Engineer: This site mixes acidic side chains with exposed hydrophobic ones and a few basic neighbours, so a binder has to satisfy charges while covering greasy surface. The target is a Ner winged helix-turn-helix DNA-binding domain-containing protein from Oceanospirillaceae, and the binder is an antibody Fv.

Target: MSKTISAHSVQDDWSRQRVLFAVRDKGISFAELARRHGYQNPRTLYNVFYAPYPKAQKIIADFLEVNPEEIWPSRYQAGFAA

Starting design: VH: EVQLVESGGGLVQPKGSLKLSCATSGFNLSDGFMHWVRQAPGKDLEWVARILSKANSYATYYAASVKDRITISRDDSQSMLYLEMNSLRSEDTAMYYCVRSGRSESGKYQIFWGQGTTLTVSS VL: EIQMTQTTSSLSASLGDRVTISCRASQDIYGFLNWYQQQPDGAVKLLIYYTNRLQSGVPSRFSGSGSGTDYSLTITNLEQEDIATYFCQQHFGSAYTFGGGTKLEIK

Backbone model:
């Protein structure tokens, strides 16, 4: 833990469990959200939790009505000099 | 510029029906979620219903207070949102606002409100 | 449905003052909290989304804070145009709900 960490690290991102719960509280499962967006295999949408995946990030954020940088701040850093 | 213009309000008898409309412009309607929010005279804002985007299968959600009497719908080709209300009661008397949530052309998530249309249910 | 409570229904303050309006949820809403301003003529606009994100075009004297069940809107350096009613609204659950509103008057 001695490495200098940027303004937003992976620790600042929502956990997988938090994302899944937020979708469920909107009334559907994560798998159903995937199917509604044309994923024949709903597990493809789960790839968002393992690496940057802008399309999936947008699908989830739009459904939750927040910006994707609120969910994955570590993935939306334009630079620290901002 | 985003615009939301409600219409179709007026005076209605109890147990009557009315269909409110909202014309939208300045935004791609198909990308956004649309809502109706109402406010009885001197009362709080009350969310009534929402209808999701085409990508979300136009799924609908309703407040418990209006379930089974109200239908939200949209016509993306005409850039219109509707609220069909049946079995009207005096407590449905309110200003009704059309609301859009979603991304702008620039990609920023935004929420816009119309100016409202008044529904009065006579006693 | 998730209940939103604004315990203060009205406030009076002087120009230049700082006020804080509180909003409490009946359960954790994980920051899914917006603040709206309703003008006396009925016009409504978004001030703050997702707890503390200032909407484009809203003066920086508006700010939001909170977590869990407790949220607040702070307005500094009050101006005449701030005469309005302020509503919080949660969008965590499938049914959205508003607080009862806080009417701000400037003496």
């Amino acid at each position: 833990m001695s490495k200098t960490i940027s303004a937003h690290s992976v620790q600042d991102d929502w956990s997988r469990q938090r994302v899944l719960f937020a979708v469920r509280d909107k009334g559907i499962s994560f798998a159903e959200l995937a199917r509604r967006h044309g994923y024949q295999n709903p597990r493809t949408l789960y790839n968002v939790f393992y690496a940057p995946y802008p399309k999936a990030q947008k699908i989830i954020a739009d459904f939750l009505e927040v910006n994707p940088e609120e969910i994955w701040p570590s993935r939306y850093q334009a630079g620290f000099a901002a | 510029e985003v615009q939301l213009v409600e219409s179709g309000g007026g005076l209605v008898q109890p147990k009557g029906s009315l269909k409110l409309s909202c014309a939208t412009s300045g935004f791609n309607l198909s990308d956004g979620f649309m809502h109706w929010v109402r406010q009885a005279p001197g009362k709080d804002l009350e969310w009534v219903a929402r209808i999701l985007s085409k990508a979300n299968s136009y799924a609908t959600y309703y407040a418990a207070s209006v379930k089974d009497r109200i239908t939200i719908s949209r016509d993306d080709s005409q850039s219109m949102l509707y609220l069909e209300m049946n079995s009207l009661r005096s407590e449905d008397t309110a200003m009704y606002y059309c609301v859009r949530s979603g991304r702008s052309e620039s990609g920023k998530y935004q929420i816009f409100w119309g100016q409202g249309t008044t529904l009065t249910v006579s006693s | 449905e998730i209940q939103m409570t604004q315990t203060t229904s009205s406030l009076s303050a002087s120009l230049g003052d700082r006020v804080t309006i509180s909003c409490r949820a009946s359960q954790d809403i994980y920051g899914f909290l917006n603040w709206y301003q309703q003008q006396p003529d009925g016009a409504v606009k978004l001030l703050i989304y997702y707890t503390n994100r200032l909407q484009s075009g809203v003066p920086s004297r508006f700010s939001g804070s909170g977590s869990g069940t407790d949220y607040s809107l702070t307005i500094t350096n009050l101006e005449q145009e701030d005469i309005a009613t302020y509503f919080c609204q949660q969008h965590f659950g499938s049914a959205y709900t508003f607080g009862g509103g806080t009417k701000l008057e400037i003496k």

Analyst: All structures and binding effects here are computed, not measured. Numbering is sequential along each chain. Binder residues carry VH or VL, and unlabelled residues are the target's.

Engineer: What would you expect VH S101R with VL Y49G to do to binding?

Analyst: Probably weaken it, by the prediction. VH Arg101 turns a hydrogen bond to Glu65 into a salt bridge, but VL Gly49 loses the tyrosine's hydrogen bond to Asn67. Either swap could be responsible. The parent sequence, our running best, changes only when a step improves on it.

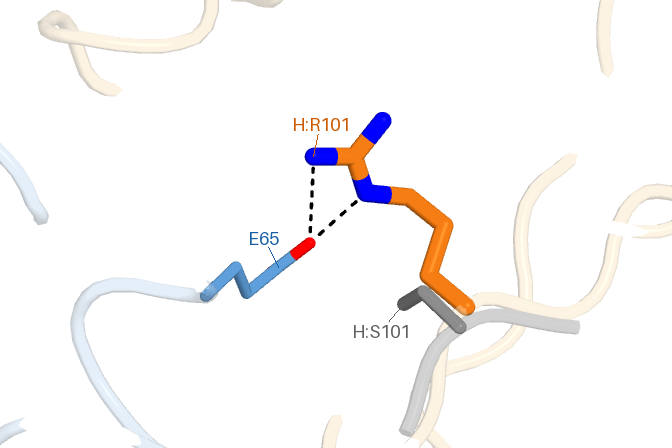
VH S101R beside Glu65, with the old side chain gray, the new one orange and target residues blue. These views use one predicted model apiece and draw its polar contacts as dashes; the text follows the consensus of the predictions, so the two can differ.

Engineer: How does VH Y109R change binding?

Analyst: It boosts predicted binding and joins the parent sequence. Arginine gives up tyrosine's hydrogen bond to Glu65, keeps the backbone bond to Asn67, and lies along Glu65, Val66 and Asn67. VH His35 now bonds to Glu65. A long, positive side chain plausibly suits this loop and its acidic surroundings.

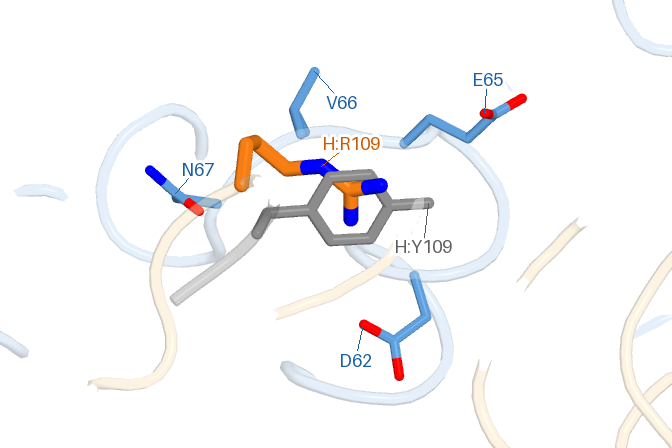
VH Y109R with Asp62, Glu65, Val66 and Asn67.

Engineer: Suppose VH S57T and VL F32Y are present. Is this a poorer binder?

Analyst: Yes, a far poorer one in the model, with no reliable bound arrangement. In the parent sequence, VH Ser57 only grazes Arg36, while VL Phe32 rests against Trp14, Leu64 and Val66. An added hydroxyl may fit that hydrophobic patch badly, though the swaps aren't separated.

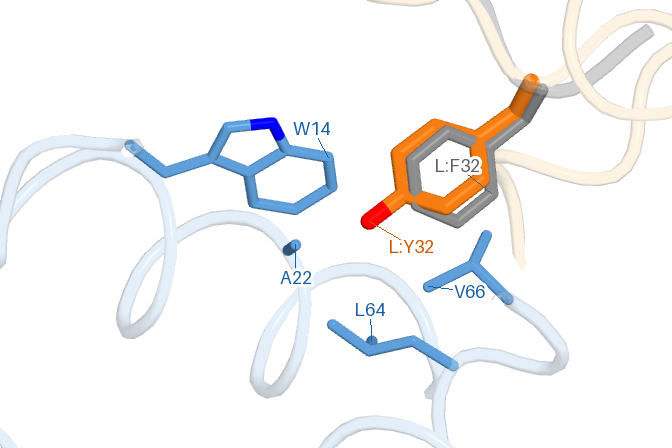
VL F32Y with Trp14, Ala22, Leu64 and Val66.

Engineer: Tell me plainly whether VH S57W helps or harms.

Analyst: Neither, really: predicted binding is about the same, so serine stays. Tryptophan reaches Ile28, Leu33, Arg36 and Phe63, and the contacts don't explain why that extra packing brings no gain.

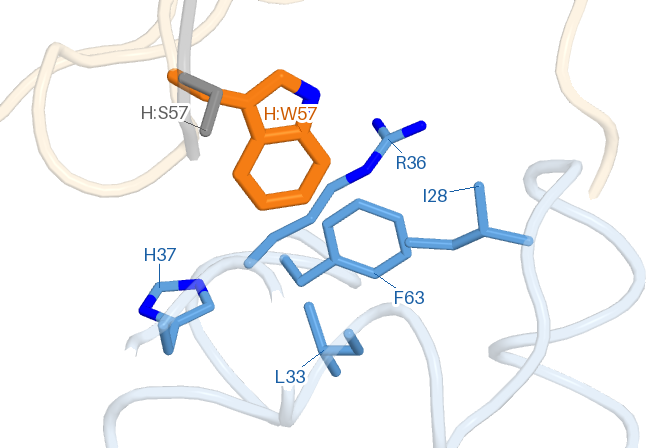
VH S57W with Ile28, Leu33, Arg36, His37 and Phe63.

Engineer: What do you expect from VH G107F?

Analyst: Weaker binding is the prediction. VH Gly107 hardly meets Asn67, and phenylalanine adds a backbone hydrogen bond there. However, VH Arg109 loses its packing on Val66 and Asn67, and VH His35 its bond to Glu65. Glycine may let the binder's loop seat those neighbours.

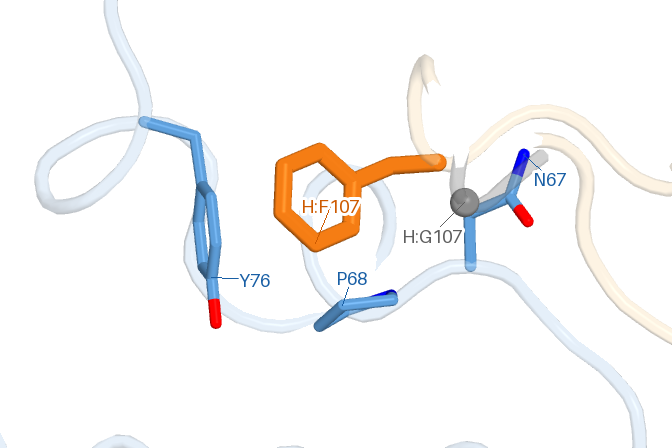
VH G107F with Asn67, Pro68 and Tyr76.

Engineer: How does VH G107P with VL F92E change binding?

Analyst: It erodes modelled binding severely, leaving no trustworthy complex. Proline restricts a formerly flexible backbone, and glutamate replaces a ring lying on Phe21, Ala22 and Asp25. Loop strain and repulsion from Asp25 are both possible causes.

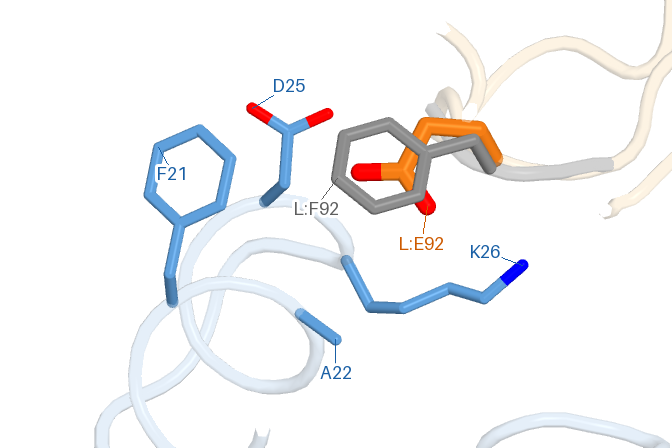
VL F92E, laid onto the parent sequence's pose, with Phe21, Ala22, Asp25 and Lys26.

Engineer: Suppose VH S101R comes alone. Does the binder get poorer?

Analyst: Yes, far poorer by prediction, and it can't be placed with confidence. Serine hydrogen-bonds to Glu65, and arginine is probably too bulky here despite its complementary charge.

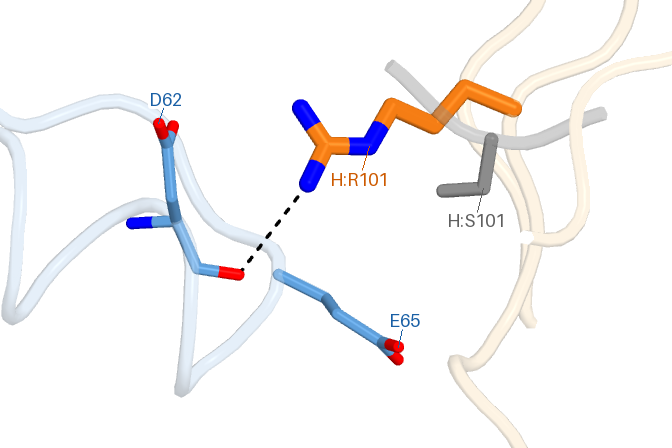
VH S101R with Asp62 and Glu65.

Engineer: Does VH N56G with VL Y49D help or harm?

Analyst: It harms predicted binding greatly, and no dependable pose emerges. The swaps remove side chains that hydrogen-bond to His37 and Asn67, respectively. Aspartate also brings negative charge toward an acidic region, which may contribute.

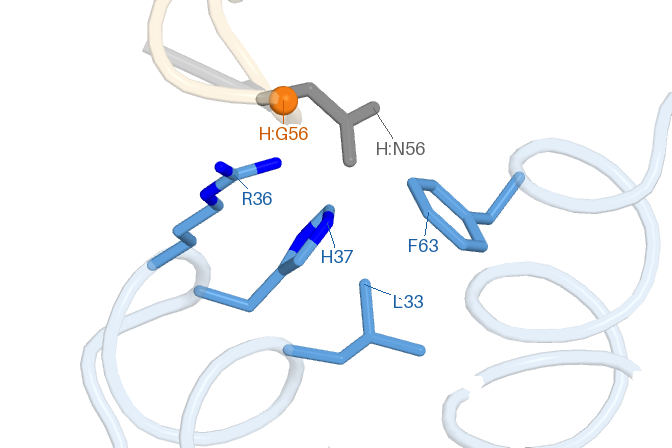
VH N56G, overlaid on the parent sequence's pose, with Leu33, Arg36, His37 and Phe63.

Engineer: What should VH F33I with VL G93L do to binding strength?

Analyst: Weaken it sharply, the model says. VH Phe33 covers Asp62, Phe63 and Glu65, whereas isoleucine reaches only Glu65. VL Leu93 gains packing on Asp25, which glycine only brushes, but VH Tyr61 loses its bond to the Lys26 backbone. Lost ring coverage, added bulk or both may matter.

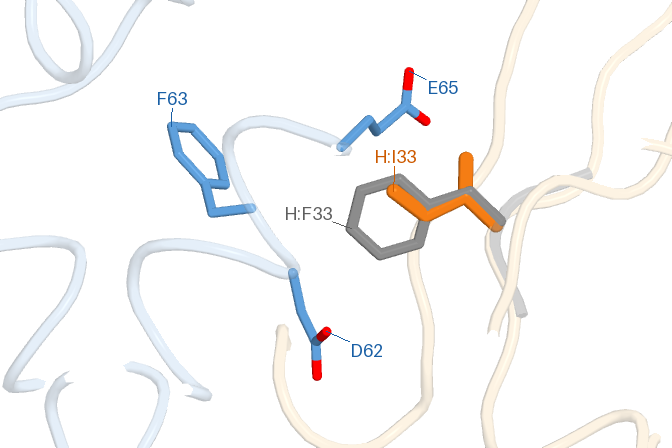
VH F33I with Asp62, Phe63 and Glu65.

Engineer: Briefly, how do VL Y50R and VL G93E change binding?

Analyst: They erode computed binding badly, with no convincing placement. VL Tyr50 had been lying on Trp14, Val66 and Glu70, and VL Gly93 sits near Asp25 and Lys26. Arginine may cover the hydrophobic surface poorly, and glutamate may crowd or repel Asp25.

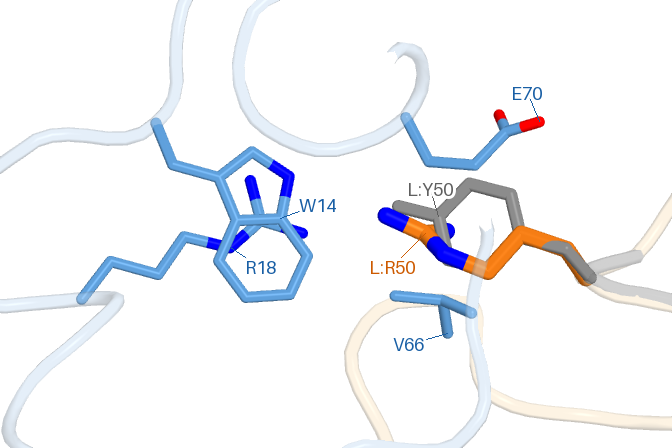
VL Y50R, superimposed on the parent sequence's pose, with Trp14, Arg18, Val66 and Glu70.

Engineer: Suppose we have VH A59Y and VL F92L. A poorer binder?

Analyst: No, a better one in the prediction, and both enter the parent sequence. VH Tyr59 packs against Arg36, which alanine scarcely reaches. VL Leu92 trades the ring's contacts with Phe21, Ala22 and Asp25 for a backbone hydrogen bond to Lys26. The credit belongs to the pair.

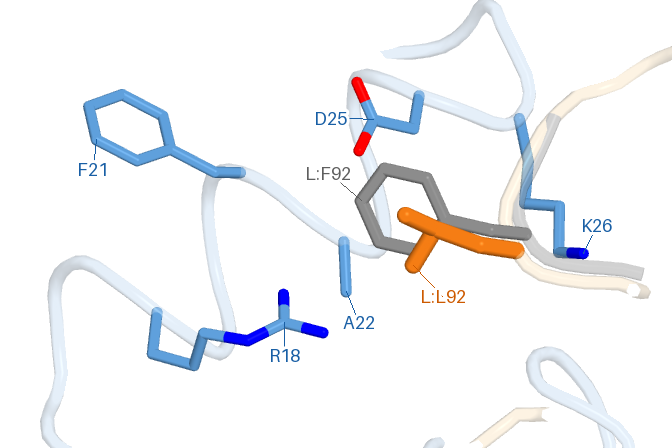
VL F92L with Arg18, Phe21, Ala22, Asp25 and Lys26.

Engineer: Plainly, does VH Y59A with VH R103G help or harm?

Analyst: It harms modelled binding. Alanine surrenders the Arg36 packing, and glycine removes the salt bridge to Asp62. VH Lys108 also loses its bridge to Glu69. Relieving the like-charge approach between VH Arg103 and Lys58 apparently doesn't compensate.

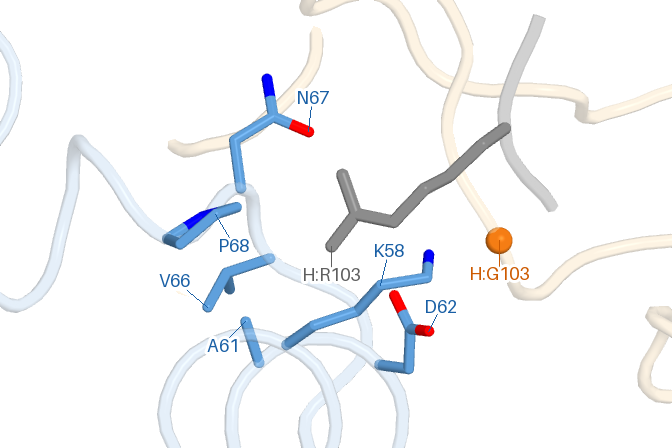
VH R103G with Lys58, Ala61, Asp62 and Asn67.

Engineer: What would you expect of VL Y50R with VL L92Q?

Analyst: Probably weaker binding, going by the model. VL Arg50 forms a salt bridge with Glu70 but loses Val66. VL Gln92 hydrogen-bonds to Asp25 in place of the backbone bond to Lys26. VH contacts with Asp62, Glu65 and Glu69 also shift or vanish, so the new polar contacts may cost more than they return.

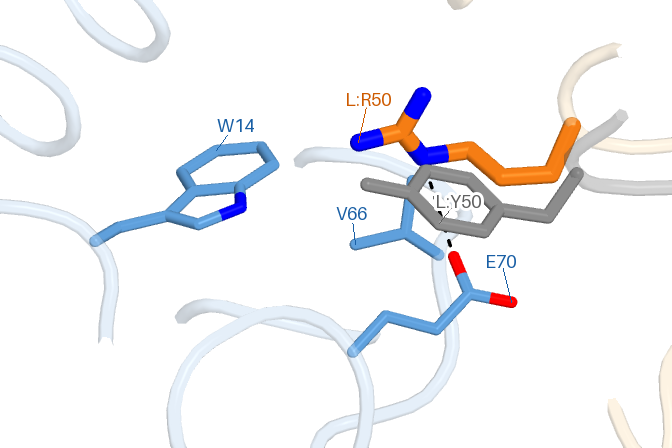
VL Y50R with Trp14, Val66 and Glu70.

Engineer: How do VL Y30N and VL R53N change binding?

Analyst: They boost predicted binding, and the parent sequence takes both. VL Asn30 replaces packing on Arg18 with a backbone hydrogen bond, while VL Asn53 holds Glu70 by a hydrogen bond instead of a salt bridge. VL Tyr50 gains a bond to Arg18, and VL Tyr49 and VL Leu92 settle against Asn67 and Asp25. Smaller side chains may let VL sit more snugly.

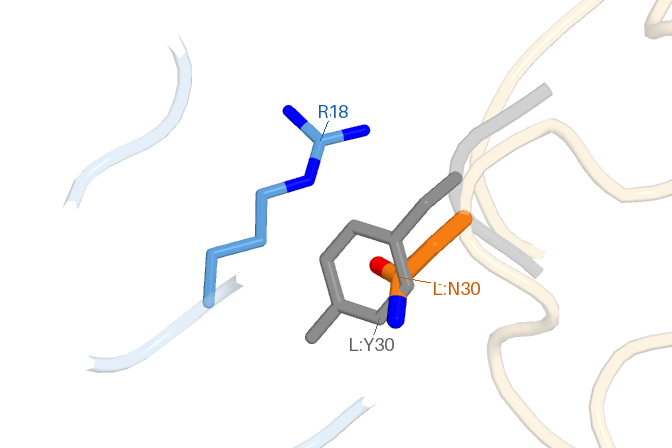
VL Y30N with Arg18.

Engineer: Suppose VH F33G is present. Is the binder poorer?

Analyst: Yes, far poorer, as computed. The ring's contacts with Asp62, Phe63 and Glu65 disappear. VH Arg50 picks up a salt bridge to Glu65 without rescuing the design, which suggests that the ring's packing is central.

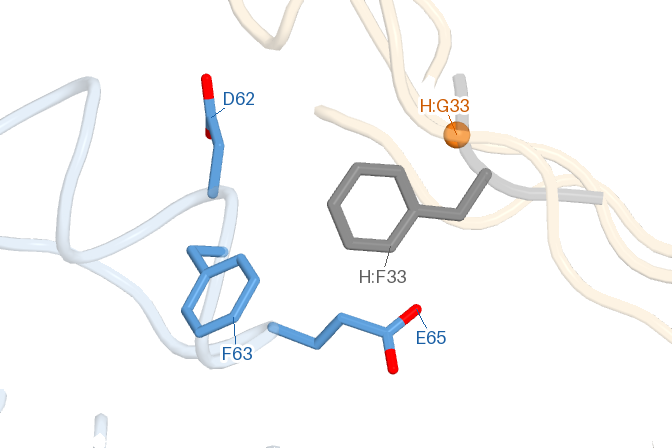
VH F33G with Asp62, Phe63 and Glu65.

Engineer: Does VH R109M with VL Y50W help or harm?

Analyst: It harms predicted binding. Methionine keeps the backbone bond to Asn67 but lacks the Val66 packing and the Asp62 salt bridge that VH Arg109 makes by now. VL Trp50 retains tyrosine's packing partners but loses the Arg18 hydrogen bond. Either loss could explain it.

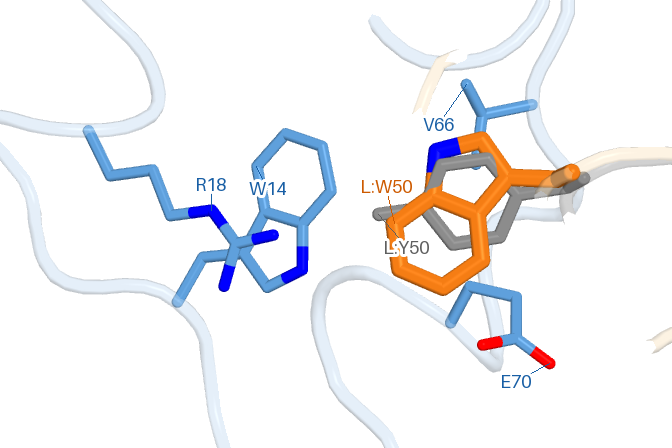
VL Y50W with Trp14, Arg18, Val66 and Glu70.

Engineer: What do you expect VL N30Y with VL Y50W to do?

Analyst: Weaken binding greatly, according to the prediction. VL Tyr30 keeps the backbone bond to Arg18 and adds packing, but VL Trp50 loses both Trp14 and Arg18. Packing by VH Arg109, VL Tyr49 and VL Leu92 also recedes, so the larger rings together may unseat their neighbours.

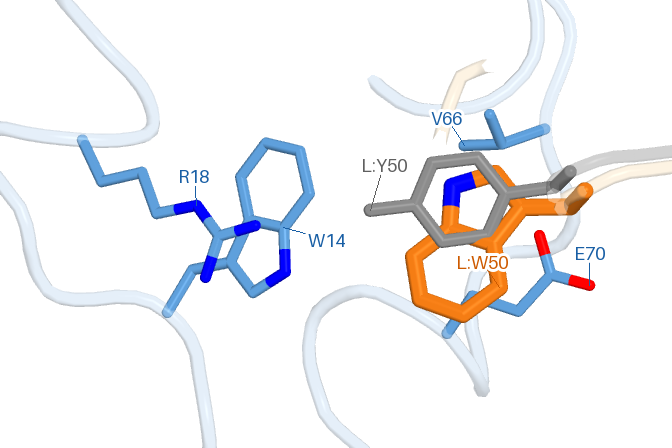
VL Y50W among Trp14, Arg18, Val66 and Glu70.

Engineer: Which design comes out best?

Analyst: The one carrying VH A59Y, VH Y109R, VL Y30N, VL R53N and VL F92L. It is predicted to bind far better than the start, with a confidently modelled interface.

Final design: VH: EVQLVESGGGLVQPKGSLKLSCATSGFNLSDGFMHWVRQAPGKDLEWVARILSKANSYYTYYAASVKDRITISRDDSQSMLYLEMNSLRSEDTAMYYCVRSGRSESGKRQIFWGQGTTLTVSS VL: EIQMTQTTSSLSASLGDRVTISCRASQDINGFLNWYQQQPDGAVKLLIYYTNNLQSGVPSRFSGSGSGTDYSLTITNLEQEDIATYFCQQHLGSAYTFGGGTKLEIK

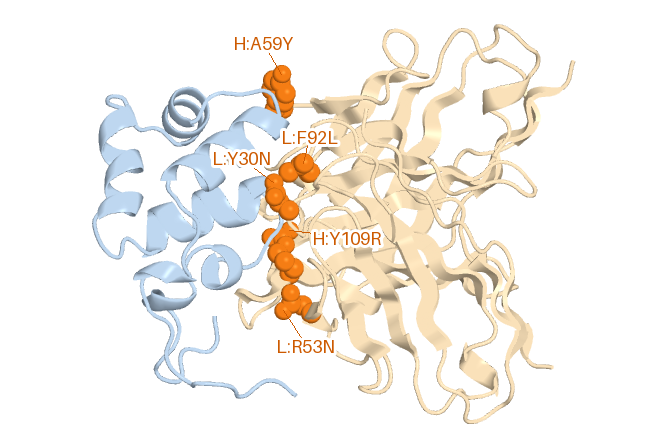
The whole final complex, with the target pale blue, the binder pale orange and side chains that differ from the start as orange spheres.

Engineer: What does this target want from a binder?

Analyst: The predictions favor aromatic packing surrounded by well-fitted polar groups. VH Phe33 covers Asp62, Phe63 and Glu65, while VH His35, VH Ser101 and VL Tyr96 hydrogen-bond to Glu65. VL Phe32 and VL Tyr50 cover Trp14 and Val66, and VL Tyr49 holds Asn67. Long, positive side chains meet the outlying acids: VH Arg103 and VH Arg109 at Asp62, and VH Lys108 at Glu69.

At the edges, they favor VH Tyr59 against Arg36, VL Leu92 beside Asp25 and Lys26, and compact VL Asn30 and VL Asn53, though those gains come in pairs.

They argue most directly against stripping the VH Phe33 ring or putting bulk in place of VH Ser101 or VH Gly107. Paired steps also caution against replacing VL Phe32, VL Tyr49 or VL Tyr50, or adding acids near Asp25. A new salt bridge looks worthwhile only where the existing packing survives.